Mutations in a minibinder against a Tfx family DNA-binding protein

Target, a Tfx family DNA-binding protein: MNLFLTPKQLEILKLRHDGKTQREIAMLLGTTRENVSIVEKRARENVRKAKKTLDAYERIMAVEINLRGINDVVKIPKAVFKEADAISIKVAHSATDILELIESHIEEHGRAPEKAFVLKSGAIIFE

Starting binder: NFRRRRRRLTPEEREEEAILLRIGRRMIRKYRRILRNPNTDPRLRRIALRMFLIGRFVVLDAEEGEGSESGFTERDYRKVLRLYRRYRRQ

Folding the sequences together gives this model.
């Protein structure tokens, strides 16, 4: 089995999820609390890296929509829905959700978004 | 949450649309005034921009008329009503 998590790492994460302390896990597994702590830290780092890798991969696969021809940002949600429909992707956001993302983009960048990326998941990212 | 296609509206749906349009117009007027004030607190300016954009979309969607694909879901409709009730005294 070829995962970023070893079987021991998975087991420790599951026991933590079930409410066991590191000390309790150490007793269950015949090891030290210190060793459990080290293995758990590595497990969580591996999970974080895997999530970042998937995010990066999804952006490579995204479909780009050029927004520069749109003179009014309130027209962006319909343009996004139209383009997503054309490629058979169901957008995961409602119109008001998209408008909130646009507001956040304007706050962060001081300008309207110029591109939208439609991920296969249906998520929308603005640039 | 699928987008609603506007084809034929029941009397109840027409009344809901009229209410929504009135709310959108009020949001535009109120939040445009706030945005035009250069002294508006930055946090309030962010809220005002968000509300202004939503109000403008409400009006745009309603004015595209029957037979066009609406950008609004039932979730959007309920959200706009909630926002109006929350901020109507402000």
């Amino acid at each position: 089995m070829n995962l970023f998590l070893t079987p021991k790492q998975l087991e420790i994460l599951k026991l933590r999820h079930d409410g066991k302390t590191q000390r309790e896990i150490a007793m269950l597994l015949g090891t030290t609390r210190e060793n459990v702590s080290i293995v758990e830290k590595r497990a969580r780092e591996n999970v974080r890296k895997a999530k970042k890798t998937l995010d990066a991969y999804e952006r490579i696969m995204a479909v780009e929509i050029n927004l520069r021809g749109i003179n009014d940002v309130v027209k962006i949600p319909k343009a996004v829905f139209k383009e997503a429909d054309a490629i058979s992707i169901k957008v995961a956001h409602s119109a008001t959700d998209i408008l909130e993302l646009i507001e956040s983009h304007i706050e962060e960048h001081g300008r309207a978004p110029e591109k939208a990326f439609v991920l296969k998941s249906g998520a929308i990212i603005f640039e | 949450n699928f987008r609603r296609r506007r084809r034929r509206l029941t009397p109840e749906e027409r009344e809901e649309e009229a209410i929504l349009l009135r709310i959108g117009r009020r949001m535009i007027r109120k939040y445009r005034r706030i945005l035009r004030n250069p002294n508006t607190d930055p946090r309030l300016r962010r809220i005002a921009l968000r509300m202004f954009l939503i109000g403008r979309f409400v009006v745009l969607d309603a004015e595209e008329g029957e037979g066009s694909e609406s950008g609004f879901t039932e979730r959007d409709y309920r959200k706009v009503l909630r926002l109006y009730r929350r901020y109507r005294r402000q």

All structures and binding effects described here were computed, and only experiments could confirm them.

1. Introduced into the starting binder, Phe2→Lys/Arg50→His greatly impaired predicted binding. Phe2, in a loop, had rested against target Lys90. Arg50, in the binder's second helix, had lain along target Glu100 and Glu103, forming a salt bridge with the latter. A shorter, mostly neutral histidine would struggle to keep that bridge, but the mutant could not be placed reliably on the target, so the cause remained uncertain.

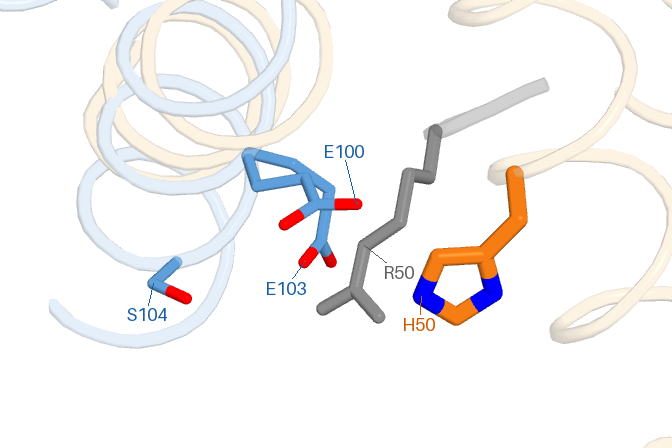
Arg50→His, overlaid on the earlier pose near target Glu100, Glu103 and Ser104, with the old side chain gray, the new one orange and target residues blue. Here and below, any dashes link polar atoms that lie close in one sampled model; the text counts only contacts that most of the models share.

2. The mutant Leu49→Arg/Phe57→Tyr had about the same predicted affinity as the starting binder, which remained the incumbent. In the second helix, Arg49 gave up leucine's contact with target Ile106 and formed salt bridges with Glu103 and Glu107. Binder Arg46 and Arg50 lost their own bridges to Glu103, so the new pairing may simply have displaced the old. Tyr57 kept the ring against target Pro77, Ala95 and Leu99, trading Val74 for Lys78.

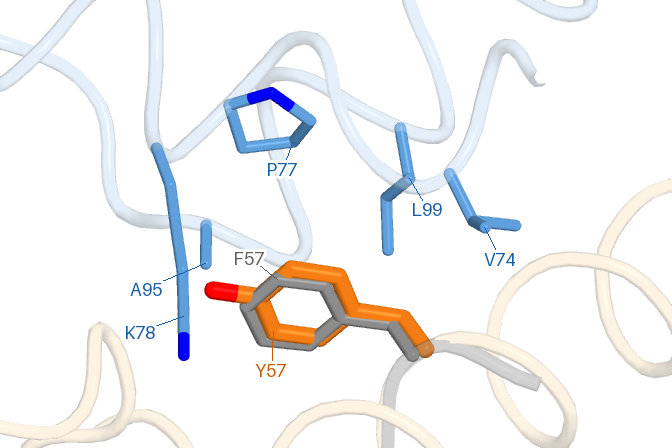
Phe57→Tyr with target Val74, Pro77, Lys78, Ala95 and Leu99.

3. The binder bearing Phe2→Ile/Phe57→His was predicted to hold the target far less well than the incumbent. Ile2 did not maintain the contact with target Lys90. His57 still met target Val74, Pro77 and Leu99 but no longer reached Ala95. A smaller, more polar ring plausibly suited this hydrophobic patch poorly, although either mutation could have contributed.

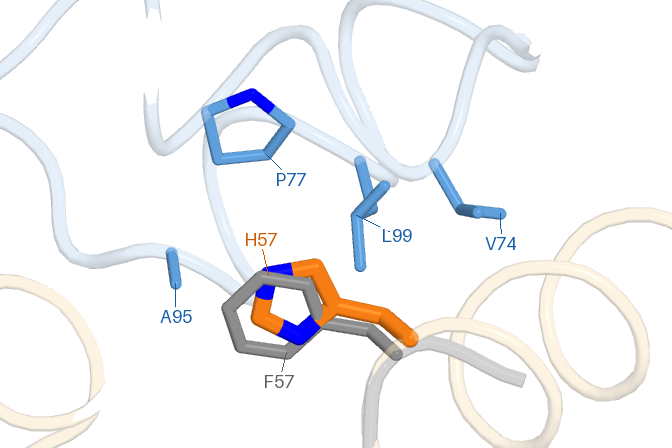
Phe57→His with target Val74, Pro77, Ala95 and Leu99.

4. Following Leu53→Ile/Asp76→Gln, the binder was expected to bind much less tightly, and its position on the target became uncertain. Leu53, in the second helix, had sat against target Val73, Val74 and Glu103. Asp76, in the third, had hydrogen-bonded to target Ser94 and Thr96, including the Thr96 backbone. Isoleucine branches closer to the main chain, and glutamine is longer than aspartate and uncharged, so both fits may have suffered.

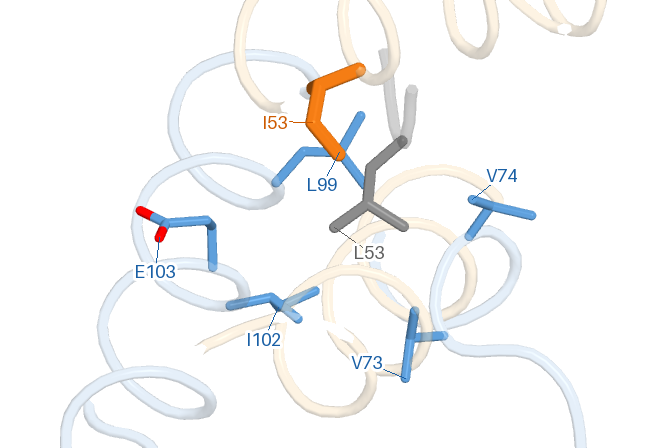
Leu53→Ile, overlaid on the earlier pose near target Val73, Val74, Leu99, Ile102 and Glu103.

5. For Leu49→Arg/Arg50→Leu/Leu53→Phe/Phe57→Tyr, the predicted outcome was a gain in affinity, and this mutant became the incumbent. Arg49 bridged to target Glu103 and Glu107 while retaining Ile106. Leu50 surrendered a salt bridge but reached target Leu99, as binder Ile54 shifted from Leu99 to Thr96. Phe53 added target Ile106 to leucine's contacts, and Tyr57 added Lys78 to phenylalanine's. Since Arg49 and Tyr57 had made little difference in mutant 2, the gain appeared to require Leu50, Phe53 or both, perhaps through fuller hydrophobic coverage.

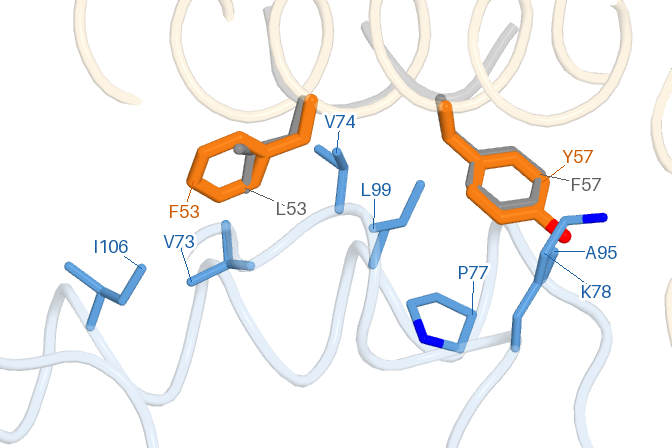
Phe57→Tyr and Leu53→Phe with target Val73, Val74, Pro77, Lys78, Ala95, Leu99 and Ile106.

6. Placed in the new incumbent, Arg56→Glu/Leu60→Val/Glu64→Val/Arg75→Asn severely weakened modelled binding. In the second helix, Glu56 replaced a salt bridge to target Asp72 with an encounter between like charges. Val60 only grazed target Val74, whereas leucine had covered Val74 and Lys75. Val64, in a loop, lost a faint contact with target Lys78, and Asn75, in the third helix, lost the bridge to Asp97. Repulsion and thinner packing were both plausible causes.

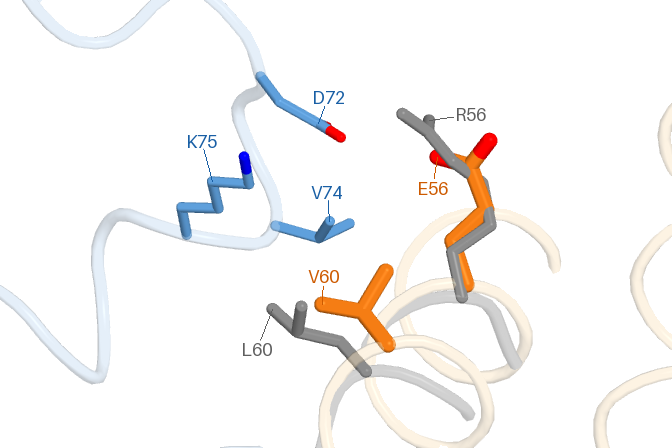
Arg56→Glu and Leu60→Val with target Asp72, Val74 and Lys75.

7. The mutant Phe53→Arg/Glu69→Gln/Asp76→Pro/Lys79→Ile showed a large loss of predicted affinity. Arg53 bridged to target Glu103 but left Ile106 and put a charge beside Val73 and Val74. Pro76, which lacks a polar side chain, forfeited the hydrogen bonds to target Ser94 and Thr96. Nearby, Ile79 still touched Thr96 but lost lysine's bridges to target Asp97 and Glu100. Gln69 removed a like charge near target Asp85, yet any relief was evidently outweighed.

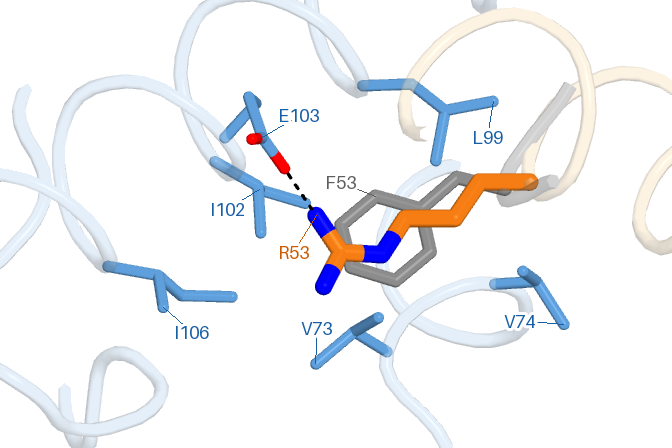
Phe53→Arg with target Val73, Val74, Leu99, Ile102, Glu103 and Ile106.

8. The binder bearing Phe53→Leu/Ile54→Met/Phe72→Asp/Val80→Leu adhered far worse than the incumbent in the prediction. Leu53 kept target Val74 and Glu103 but lost Val73 and Ile106. Met54 met target Thr96 as isoleucine had, and binder positions 72 and 80 merely brushed the target both before and after. The shrunken footprint at 53 fitted a preference for phenylalanine, but the starting binder had tolerated leucine there, so the other mutations may have shared the cost.

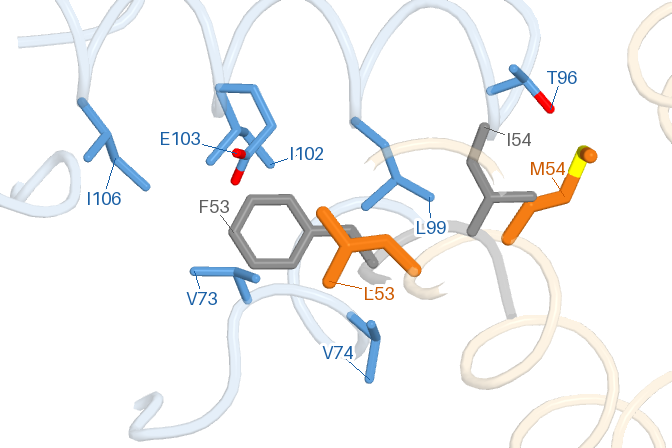
Phe53→Leu and Ile54→Met with target Val73, Val74, Thr96, Leu99, Ile102, Glu103 and Ile106.

9. After Arg46→Thr/Gly65→Trp, the binder was expected to bind less tightly. Arg46, in the second helix, had formed salt bridges with target Glu103 and Glu107, whereas the short, neutral threonine reached only Glu107, through a hydrogen bond. Loop position 65 made no lasting contact as either residue. Lost charge pairing was the likelier explanation, though binder Ile54 also left target Thr96, and Tyr57 and Asp61 left Lys78.

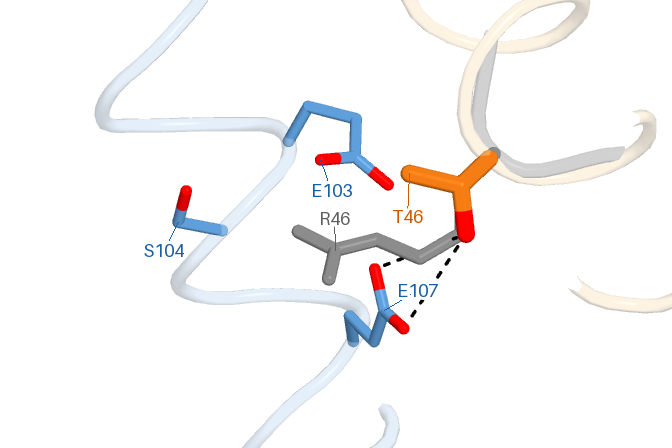
Arg46→Thr with target Glu103, Ser104 and Glu107.

10. For Phe2→Arg/Leu50→Arg/Tyr57→Phe/Glu69→Asp, the prediction was essentially unchanged affinity, and the incumbent stood. Arg50 exchanged contact with target Leu99 for a bridge to Glu103 and a hydrogen bond to Ser104. Phe57 lost target Lys78 but kept the hydrophobic patch, suggesting that the tyrosine hydroxyl was dispensable. Binder position 2 was already disengaged, and Asp69 preserved the like charge near target Asp85.

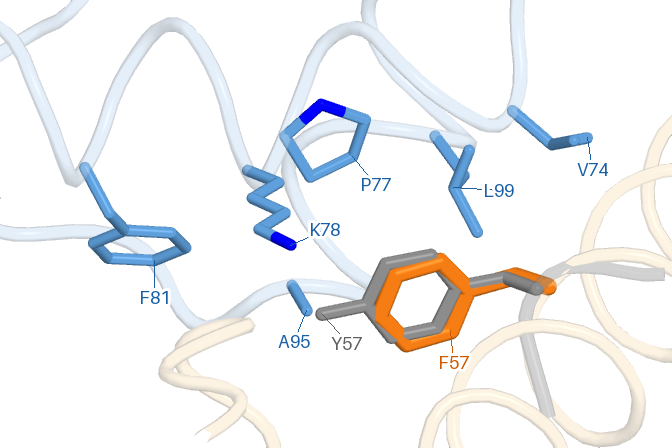
Tyr57→Phe with target Val74, Pro77, Lys78, Phe81, Ala95 and Leu99.

11. Swapped into the incumbent, Leu50→Ala/Arg75→Trp scarcely altered predicted binding and was not retained. Ala50 touched only target Glu103, while binder Phe53 took up the contact with Leu99. Trp75 skimmed target Ser94 and Asp97 without a salt bridge. Binder Arg4 gained a bridge to target Asp85, and Arg46 a hydrogen bond to Ser104. Neither Leu50 nor Arg75 seemed essential, which pointed indirectly to Phe53 as the source of the gain in mutant 5.

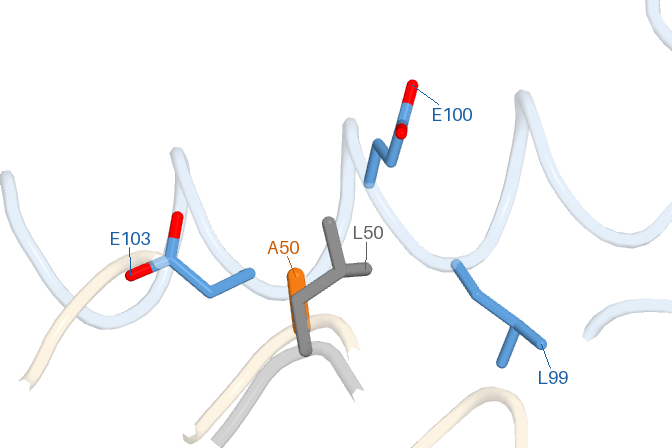
Leu50→Ala with target Leu99, Glu100 and Glu103.

12. The mutant Arg56→Gly/Tyr57→Glu fell steeply in predicted affinity, and no dependable arrangement of the complex emerged. Glycine removed the side chain that had paired with target Asp72 and leaned on Val74, and it also tends to destabilize helices. Glutamate would have brought a charge to the patch around target Pro77, Ala95 and Leu99. Either mutation might have sufficed.

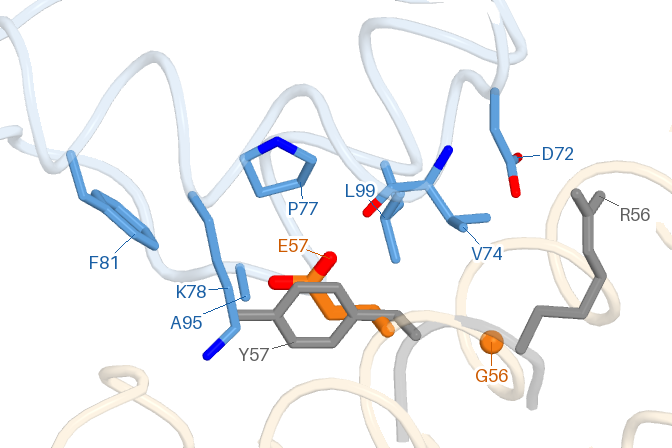
Tyr57→Glu and Arg56→Gly, overlaid on the earlier pose near target Asp72, Val74, Pro77, Lys78, Ala95 and Leu99.

13. The binder bearing Ile54→Trp/Arg56→Tyr was predicted to bind much more weakly than the incumbent. Tyrosine could not reproduce the salt bridge to target Asp72, and tryptophan may have been too bulky where isoleucine had met Thr96. With no trustworthy model of the bound mutant, these explanations rested on the old contacts alone.

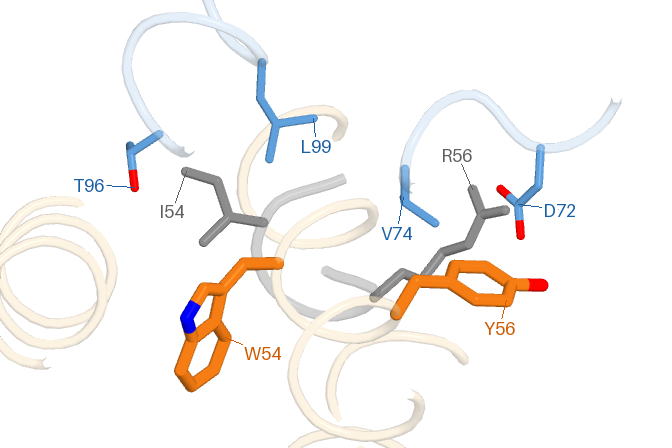
Arg56→Tyr and Ile54→Trp with target Asp72, Val74, Thr96 and Leu99.

14. Following Tyr57→Lys/Asp76→Ser, the binder was expected to grip the target far less firmly. Lys57 still lay against target Val74, Pro77 and Leu99 but lost Ala95 and Lys78, and binder Asp61 lost its bridge to that same lysine. Ser76 made only glancing contact with target Thr96, without aspartate's hydrogen bonds. A flexible chain apparently could not stand in for the ring, or a hydroxyl for the carboxylate, or both.

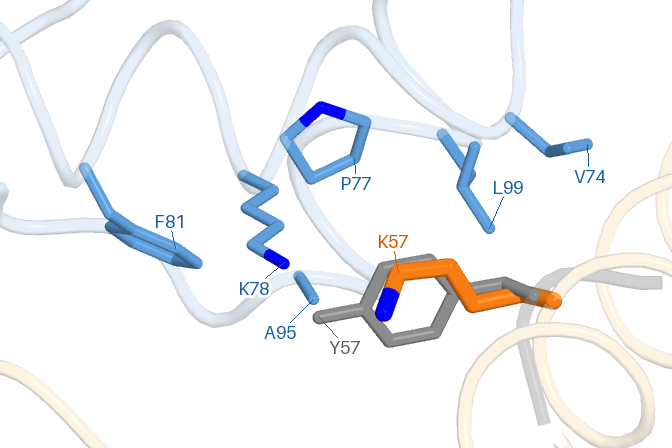
Tyr57→Lys with target Val74, Pro77, Lys78, Phe81, Ala95 and Leu99.

15. For Tyr57→Asp/Glu69→Ser, the computed outcome was a large loss of affinity, with the binding mode left unresolved. Serine would have removed the like charge near target Asp85, which should have done little harm. Suspicion therefore fell on binder Asp57, a short, charged residue ill suited to covering target Val74, Pro77, Ala95 and Leu99.

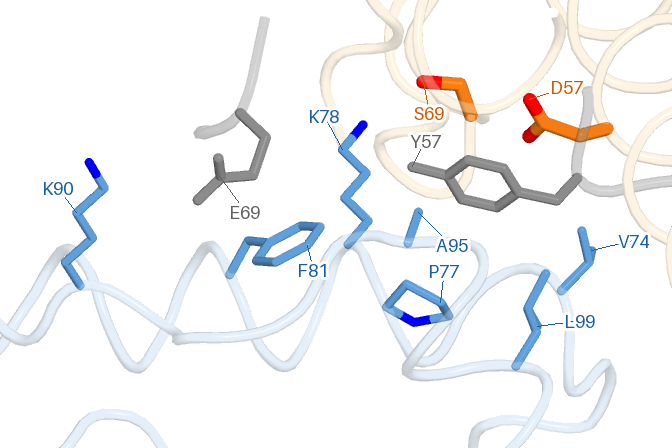
Tyr57→Asp and Glu69→Ser with target Val74, Pro77, Lys78, Phe81, Lys90, Ala95 and Leu99.

16. Introduced into the incumbent, Arg8→Asp/Gln90→Met strengthened predicted binding, and both mutations were carried forward. Neither loop position engaged the target before or after, so direct contacts did not explain the gain. Elsewhere, binder Asn1 formed a backbone-to-backbone hydrogen bond with target Val91, and Arg3 settled against Phe81 and bridged to Asp85, while Leu60 left Val74. An acidic residue may have repositioned the arginine-rich N-terminus, but the two mutations were not tested separately.

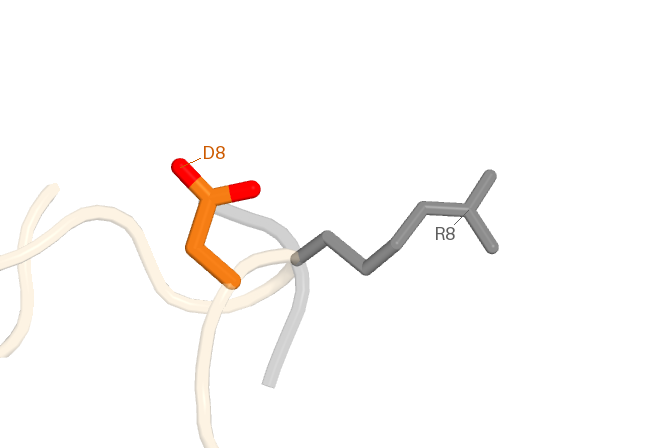
Arg8→Asp, with no target residue close enough to be drawn.

17. The mutant Leu50→His/Asp76→Gln had lower predicted affinity than the new incumbent. His50 left target Leu99 and hydrogen-bonded to Glu103. Gln76 lost the hydrogen bonds to target Ser94 and Thr96 and only brushed Ala95. Binder Arg3 also lost its bridge to target Asp85. Because position 50 had accepted arginine and alanine, the loss of Asp76 seemed the likelier cause, although histidine had also been present in the weakened mutant 1.

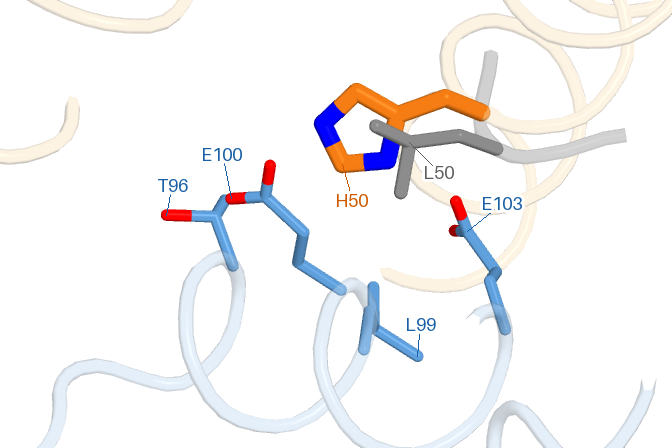
Leu50→His with target Thr96, Leu99, Glu100 and Glu103.

The best design overall was mutant 16, which carried Arg8→Asp/Leu49→Arg/Arg50→Leu/Leu53→Phe/Phe57→Tyr/Gln90→Met. It was predicted to bind better than the starting binder, with a confidently modelled interface.

Final binder: NFRRRRRDLTPEEREEEAILLRIGRRMIRKYRRILRNPNTDPRLRRIARLMFFIGRYVVLDAEEGEGSESGFTERDYRKVLRLYRRYRRM

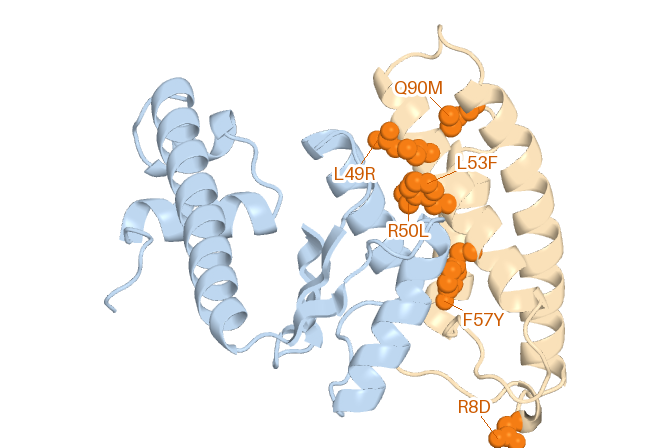
The whole final complex, with the target pale blue, the binder pale orange and side chains that differ from the start as orange spheres.

The predictions favored a hydrophobic center on the binder's second helix: phenylalanine at 53, against target Val73, Val74 and Ile106, and tyrosine or phenylalanine at 57, over Val74, Pro77, Ala95 and Leu99. Around this center they favored complementary charges, with binder Arg46 and Arg49 facing target Glu103 and Glu107, Arg56 facing Asp72, and Asp61 and Glu64 facing Lys78. On the third helix, the preferred residues were Asp76, hydrogen-bonded to target Ser94 and Thr96, and Lys79, paired with Asp97 and Glu100. The binder's N-terminus added contacts with target Phe81, Asp85 and Val91.

Binder position 50 tolerated leucine, arginine or alanine, and position 75 did not appear to need its charge. The predictions argued against histidine or a charged residue at 57, against giving up the ring at 53, and against replacing Arg46, Arg56 or Asp76. Every mutant carried several mutations, so these preferences were inferred from combinations, most firmly where the pattern recurred, at binder positions 56, 57 and 76.